Mutating a nanobody against a DnaA N-terminal domain-containing protein

The target is the DnaA N-terminal domain-containing protein from Calidifontibacillus erzurumensis: MEKTNAKKAGTCVLYSIQKGAIDSKELQQLWTKVQNHLENQLSKQSYETWVKPTELLEINHFKRETIIAVPNEFAQDWLQSRYTKIFKEALYNVTNCCFRVIFVERKEAES

The starting nanobody, numbered sequentially like the target: QVQLVESGGALVQPGGSLRLSCAASGFELRYYNPRWYRQAPGKEREWVAGMTFYRGRKSYEDSVKGRFTISRDDARNTVYLQMNSLKPEDTAVYYCNVRRGGQYWGQGTQVTVSS

Modelled complex:
Amino acid sequence: MEKTNAKKAGTCVLYSIQKGAIDSKELQQLWTKVQNHLENQLSKQSYETWVKPTELLEINHFKRETIIAVPNEFAQDWLQSRYTKIFKEALYNVTNCCFRVIFVERKEAES
Amino acid sequence: QVQLVESGGALVQPGGSLRLSCAASGFELRYYNPRWYRQAPGKEREWVAGMTFYRGRKSYEDSVKGRFTISRDDARNTVYLQMNSLKPEDTAVYYCNVRRGGQYWGQGTQVTVSS
């Protein structure tokens, strides 16, 4: 008697993440799911201020790391100090994997 | 607990070299942008060098460009400042700094360039 939205224990649900290579479309689709999860848990103002401007730049399955672009240094500090846990939980909800969450200023991430 | 500890400061003659180290503990330095500052007697603390974690971009204050090199060793959780062609005006207490939900500073290491 399992509900349709139940997750399998101990299994990462995104195979392309496990390969260590993911194209930009898959990366965007993953991030949209994470952002949608956070939207459902936050006030509209908190979501639009702190989550909506974010972009997933990289996901490294081997290191269990995600690199997330944010608009500026203030957002980086705030998210790192206040939002690390909730982003980790959202990533776990979507991927069934524990990832470290690393925030980087968008201007640093530009080539 | 979060700590930064600088070392390597010494008395050195003009034209000499030193390598400063900043050992971090309580967090992984790899994910942060370390910076070096210095403060000479009677002066404001001034930025000297910085390095970004993501692209590894290095930047320097104009008076030290070509003479100083910032680097990092993530395995040792340490950032370095290689200082070459030292001048008397480089005499200062050198601090490392990271921004991590606030500013974190080491206690500093004294560099003295004098005959």

All structures and binding effects here are computed rather than measured, and they may be mistaken.

Step 1. The mutation is Glu28 to Trp, in the binder's CDR1, where the glutamate forms a salt bridge with target Arg100. According to the structural model, binding is essentially unaffected, and the starting design stays as the baseline. Trp28 finds no lasting contact. The backbone of binder Gly101 gains a hydrogen bond to target Asp77, which may offset the lost charge pair.

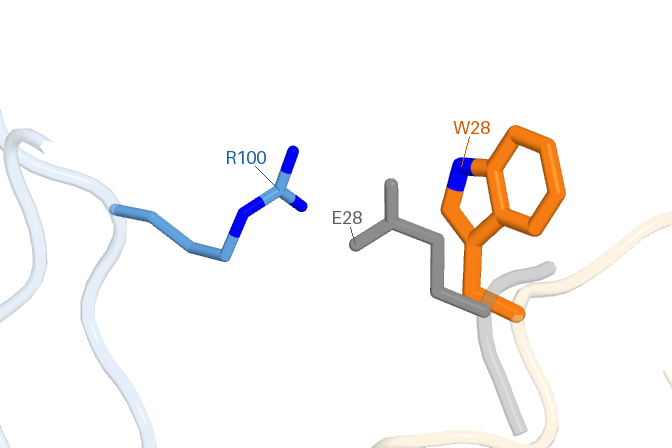
Glu28 to Trp near target Arg100, with the old side chain in gray, the new one in orange and target residues in blue. These views use one predicted model apiece and draw its polar contacts as dashes; the text follows the consensus of the predictions, so the two can differ.

Step 2. Binder Phe53, in CDR2, changes to Tyr. The phenylalanine rests against target Ile102 and Val104, and its backbone hydrogen-bonds to Glu108. In short, predicted binding is worse, and the baseline stands. The variant has no reliable modelled pose, so any explanation is tentative, but the added hydroxyl may be a poor match for this nonpolar patch.

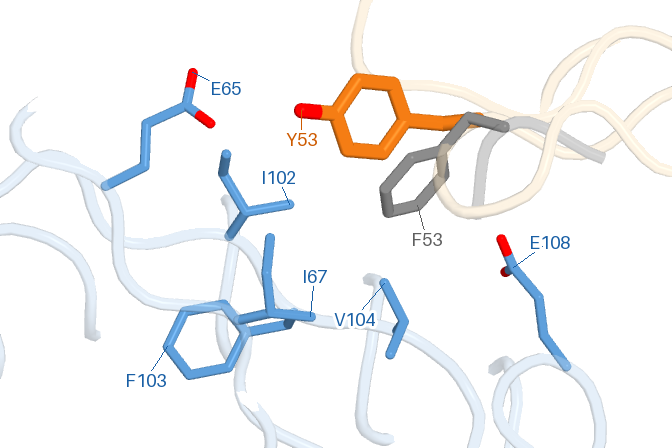
Phe53 to Tyr, with target residues including Ile102, Val104 and Glu108.

Step 3. Binder Arg99, in CDR3, changes to Asn. The arginine lies along target Glu73 and Asp77, both helical, and forms salt bridges with them. The mutation is expected to leave the binder holding the target less tightly, and it is dropped. No dependable pose emerges. A short, neutral amide presumably lacks both the reach and the charge to engage these acids.

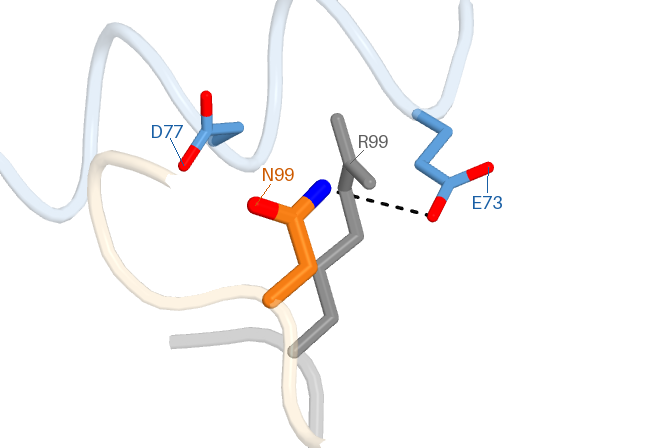
Arg99 to Asn beside target Glu73 and Asp77.

Step 4. Binder Thr52, in CDR2, changes to Lys. The threonine sits against target Glu108. With this mutation the predicted interaction is greatly reinforced, and the variant becomes the baseline. Lys52 keeps that contact and adds salt bridges to target Glu73 and Glu105. Binder Asn33 gains hydrogen bonds to target Glu73 and Gln76, and binder Arg57 pairs with target Glu108. Binder Tyr31 loses touch with target Glu65, while binder Arg30 leaves the like charge of target Lys63. The likely source of the gain is a positive charge on a chain long enough to reach into a cluster of glutamates.

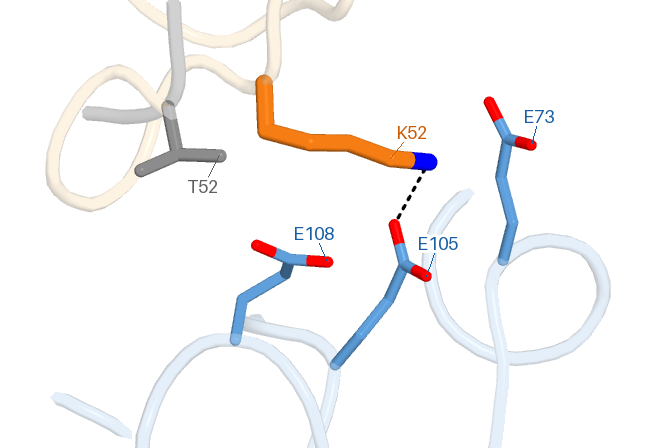
Thr52 to Lys among target Glu73, Glu105 and Glu108.

Step 5. Binder Asn33, in CDR1, changes to Val. The asparagine hydrogen-bonds to target Glu73, Gln76 and Glu105. The predicted change in binding is a large decrease, so Asn33 stays. The variant cannot be placed on the target with confidence. Valine is similar in size but has no side-chain donor or acceptor, which would leave those polar groups without their partner.

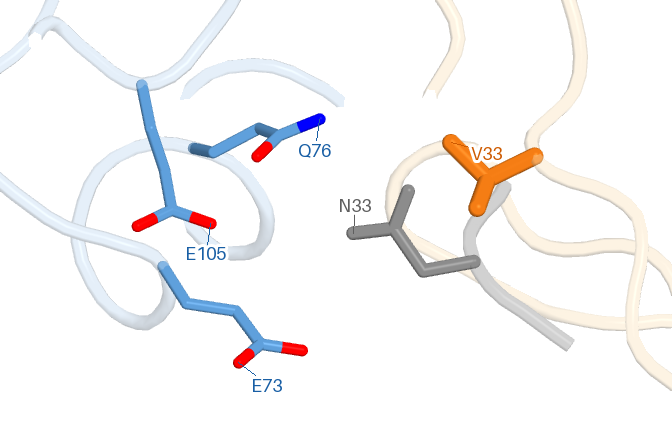
Asn33 to Val beside target Glu73, Gln76 and Glu105.

Step 6. Binder Asn33, with the same bonds to target Glu73, Gln76 and Glu105, now changes to Phe. With this mutation applied, modelled binding is much reduced, and the baseline is unchanged. Again there is no trustworthy pose. Small and large nonpolar side chains fare alike, suggesting that the amide's hydrogen bonds matter more than filling space.

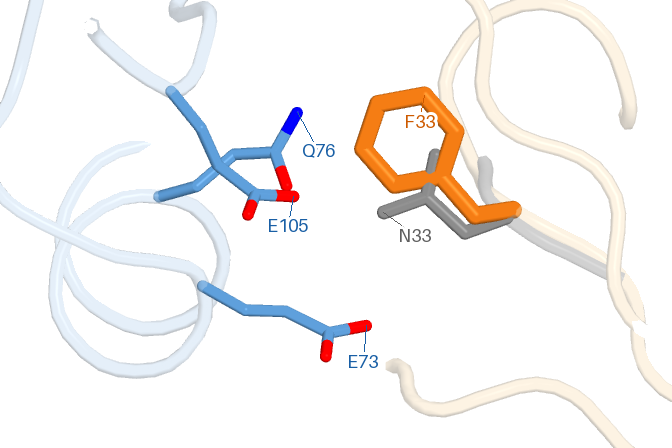
Asn33 to Phe, with the variant laid onto the earlier design's pose near target Glu73, Gln76 and Glu105.

Step 7. Binder Phe53, which lies against target Ile102 and Val104, changes to Met. According to the structural model, this increases binding, and Met53 joins Lys52 in the baseline. The methionine only grazes target Gln76, Ile102, Phe103 and Val104, so the contacts do not explain the gain. Taken with the tyrosine result, a flexible nonpolar chain may fit this stretch of strand more easily than a rigid ring.

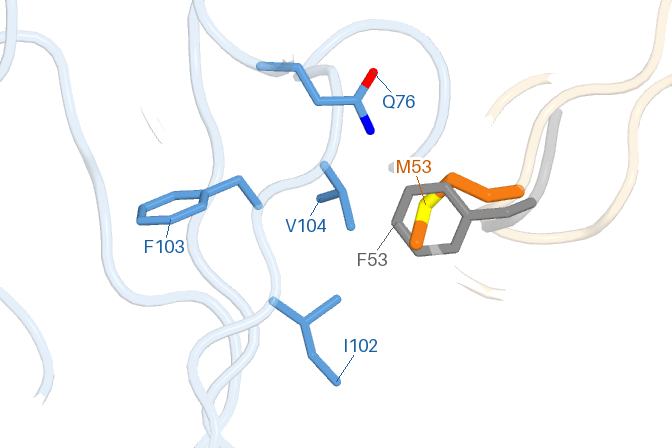
Phe53 to Met near target Gln76, Ile102, Phe103 and Val104.

Step 8. Binder Lys52 changes to Arg. The lysine forms salt bridges with target Glu73 and Glu105 and lies against Glu105 and Glu108. The short version is that predicted binding is far worse, so lysine is retained. No convincing pose is found. Since the charge is preserved, shape probably matters too: the broad, flat guanidinium group may not fit where a compact amine does.

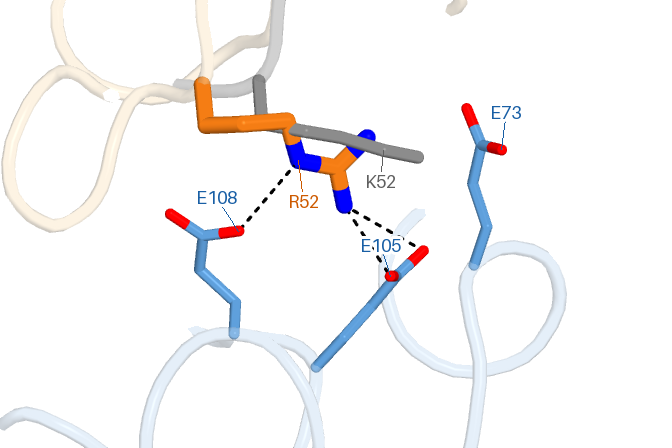
Lys52 to Arg among target Glu73, Glu105 and Glu108.

Step 9. Binder Gly101, in CDR3, changes to Gln. The glycine's backbone hydrogen-bonds to target Asp77 and Ser81. The binder is now predicted to bind less tightly, and the mutation is set aside. Gln101 keeps only the bond to Asp77. Binder Arg99 settles against target Glu73 and Phe74, but binder Lys52 loses its salt bridge to Glu73 and binder Tyr31 its backbone bond to target Gln80. Adding a side chain may shift a loop that relies on glycine to lie close to the helix.

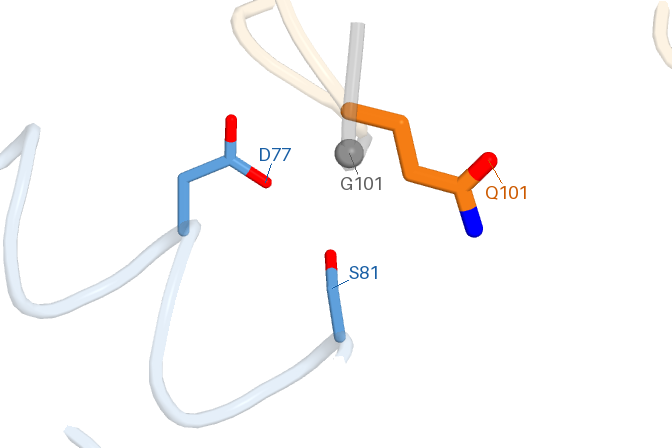
Gly101 to Gln beside target Asp77 and Ser81.

Step 10. Binder Tyr31, in CDR1, changes to Ile. The tyrosine lies against target Arg100 and Ile102, hydrogen-bonds to Arg100, and bonds to Gln80 through its backbone. The mutation is predicted to strengthen the interaction, and Ile31 is carried into the baseline. It nestles against target Gln80 and Ile102 without those hydrogen bonds. Binder Glu28 regains its salt bridge with target Arg100, although binder Arg30 now sits near the like charges of target Lys63 and Arg100. A compact hydrophobe may suit Ile102 while freeing Arg100 to pair with the glutamate.

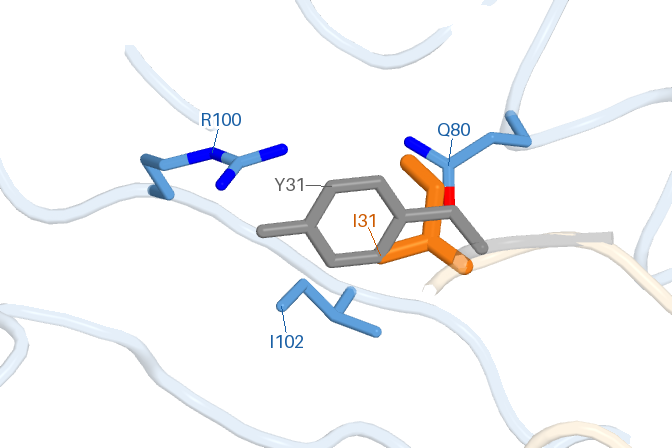
Tyr31 to Ile near target Gln80, Arg100 and Ile102.

Step 11. Binder Asn33, hydrogen-bonded to target Glu73, Gln76 and Glu105, changes to His. The expected effect on binding is a steep decrease, and the baseline holds. His33 merely brushes those residues and Glu108, and binder Lys52 no longer rests on target Glu105. New contacts, from the backbones of binder Met53 and Tyr54 to target Glu108 and from binder Arg99 to target Asp77, evidently do not compensate. Polarity alone seems insufficient, as the site appears to need the size and bonding geometry of asparagine.

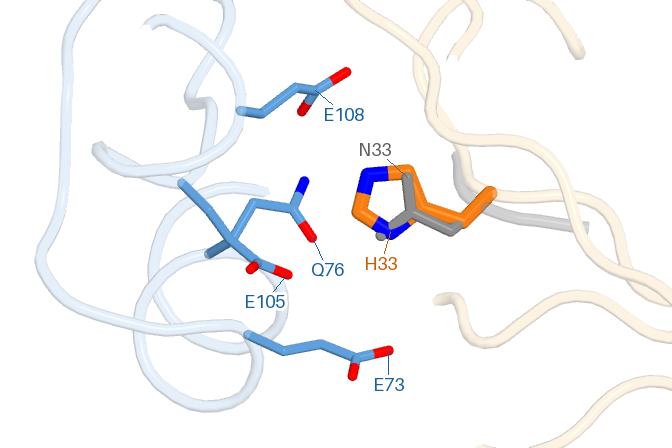
Asn33 to His near target Glu73, Gln76, Glu105 and Glu108.

Step 12. Binder Gly102, in CDR3, changes to Asn. The glycine's backbone hydrogen-bonds to target Asp77. With the mutation in place, computed binding is roughly maintained, and the baseline keeps its glycine. Asn102 makes no steady contact, but binder Arg99 gains a salt bridge with Asp77. One interaction with this aspartate may simply replace another.

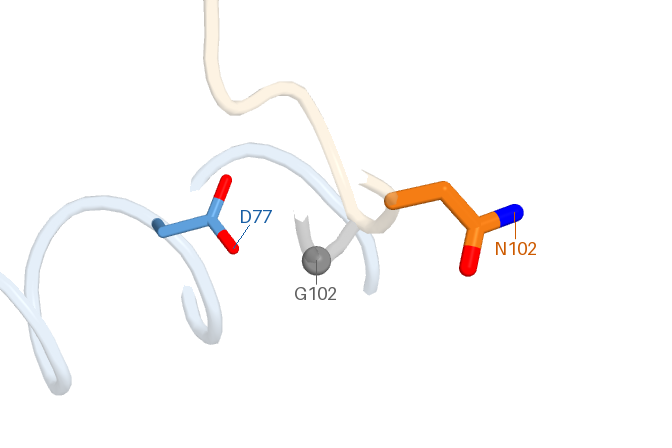
Gly102 to Asn near target Asp77.

Step 13. Binder Arg99, which in this baseline lies against target Glu73 and Asp77, changes to Pro. The structural model indicates decreased binding, so the mutation is not kept. Pro99 hardly reaches either acid, and the backbone bonds from binder Gly101 to target Ser81 and from binder Gly102 to target Asp77 disappear. Like asparagine, proline is short and uncharged, and its ring may also distort CDR3.

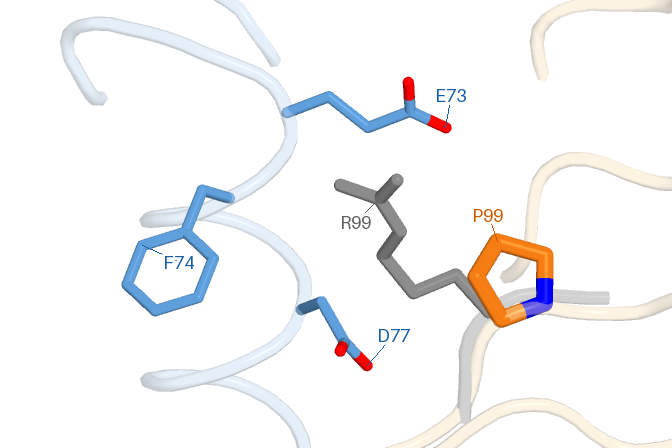
Arg99 to Pro near target Glu73, Phe74 and Asp77.

Step 14. Binder Tyr54, in CDR2, changes to Asn. The tyrosine hydrogen-bonds to target Glu58 and fits against Ile67, Val104, Glu108 and Ala109. In brief, binding is expected to be much worse, and Tyr54 remains. Asn54 touches only Val104 and bonds to the backbone of Glu108, while binder Asn33 and Lys52 each lose a contact with target Glu105. The ring probably anchors CDR2, covering nonpolar surface while carrying its hydroxyl out to Glu58.

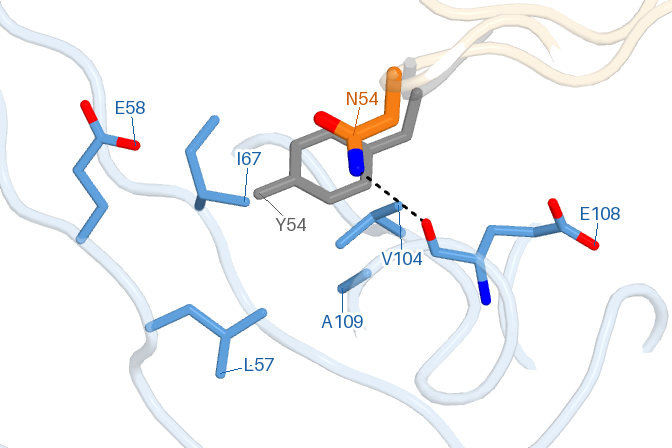
Tyr54 to Asn, with target residues including Glu58, Ile67, Val104, Glu108 and Ala109.

Step 15. Binder Tyr32, in CDR1, changes to Arg. The tyrosine makes only glancing contact with target Gln80. The binder is predicted to bind about as tightly as before, and the baseline is left alone. Arg32 lies against Gln80 and forms a salt bridge with target Asp77, but binder Gly102 loses its backbone bond to that aspartate. As in step 12, this looks like an exchange of partners for Asp77 with no net benefit.

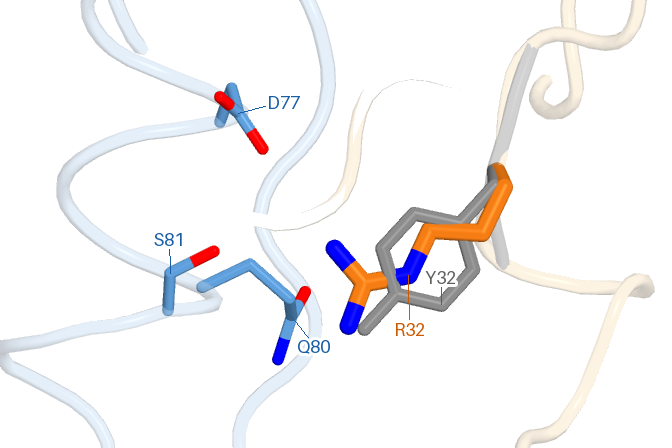
Tyr32 to Arg near target Asp77, Gln80 and Ser81.

Step 16. Binder Arg57, in CDR2, changes to Tyr. The arginine forms a salt bridge with target Glu108 and sits near the like charge of target Lys107. The mutation undermines the predicted interaction and is discarded. Tyr57 leans on target Glu108 and Ser111 and bonds to the Ser111 backbone. Binder Tyr54 and Arg55 gain backbone bonds to Glu108, but binder Asn33 loses its bonds to target Glu73 and Glu105. Those losses and the missing salt bridge apparently outweigh any relief from repulsion.

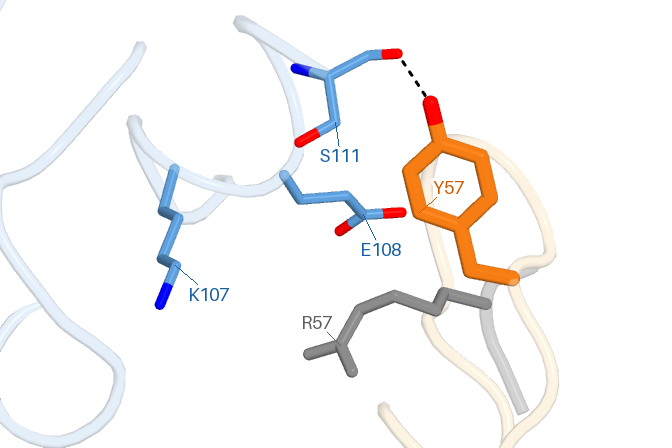
Arg57 to Tyr near target Lys107, Glu108 and Ser111.

Step 17. Binder Glu28, paired with target Arg100, changes to Thr. The computed change in binding is a decrease, so the glutamate stays. Thr28 has no persistent contact, and binder Gly101 loses its bond to target Ser81. Tryptophan also gave up the salt bridge without a predicted cost, but on a different baseline and with a bond gained elsewhere. The charge pair may therefore be useful without being essential.

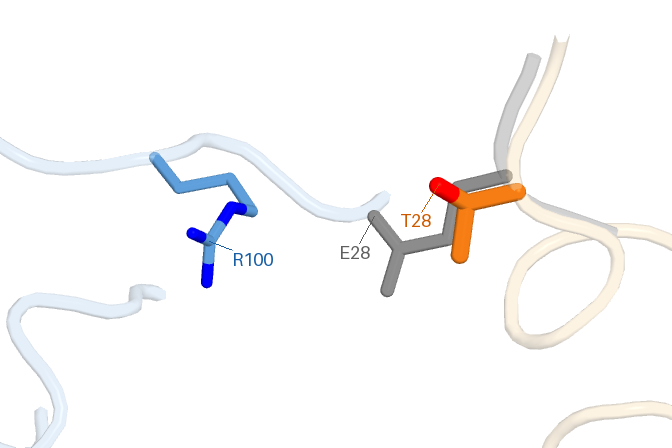
Glu28 to Thr near target Arg100.

Step 18. Binder Lys52, salt-bridged to target Glu73 and Glu105 and resting on Glu105 and Glu108, changes to Tyr. Once this mutation is applied, modelled binding is sharply reduced, and the baseline is retained. Tyr52 lies against target Lys107 and Glu108, and both salt bridges are gone. Binder Asn33 trades its bonds to target Glu73, Gln76 and Glu105 for a bond to Glu108. Lys52 and Asn33 seem to act as a unit that a bulky, neutral ring disrupts.

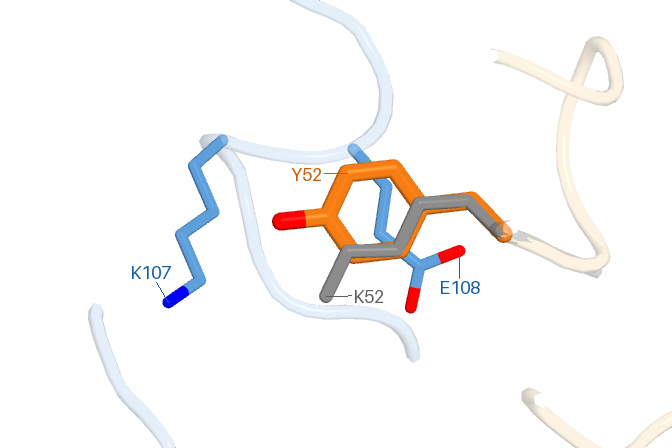
Lys52 to Tyr near target Lys107 and Glu108, with the old binder laid onto the new pose.

The best design overall carries Tyr31 to Ile, Thr52 to Lys and Phe53 to Met. It has a confidently modelled interface and is predicted to bind far better than the starting design.

Its sequence is: QVQLVESGGALVQPGGSLRLSCAASGFELRIYNPRWYRQAPGKEREWVAGMKMYRGRKSYEDSVKGRFTISRDDARNTVYLQMNSLKPEDTAVYYCNVRRGGQYWGQGTQVTVSS

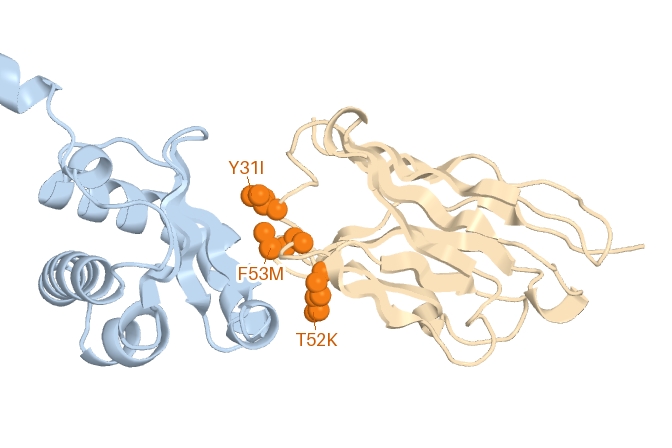
The whole final complex, with the target in pale blue, the binder in pale orange and the side chains that differ from the start as orange spheres.

Against this target, the predictions chiefly favor a precise match to the polar cluster of target Glu73, Gln76 and Glu105. That means lysine at binder position 52 for salt bridges and asparagine at 33 for hydrogen bonds. Every replacement tried for either is predicted to be very costly, even arginine for lysine. Binder Arg35 also pairs with Glu73, though it is untested.

On the nonpolar surface of the target's strands, the predictions favor tyrosine at binder position 54, covering target Ile67 and Val104 and bonding to Glu58. Beside it they prefer nonaromatic hydrophobes, with methionine at 53 against target Val104 and isoleucine at 31 against target Ile102.

Supporting preferences are binder Arg57 for target Glu108, binder Arg99 along target Glu73 and Asp77, and, less consistently, binder Glu28 for target Arg100. Glycine is favored at binder position 101, where the backbone meets target Asp77 and Ser81, while positions 32 and 102 tolerate the mutations tried. The predictions argue against shortening binder residue 54 or 99, putting tyrosine at 53, or gaining peripheral contacts at the expense of the network around binder Lys52 and Asn33.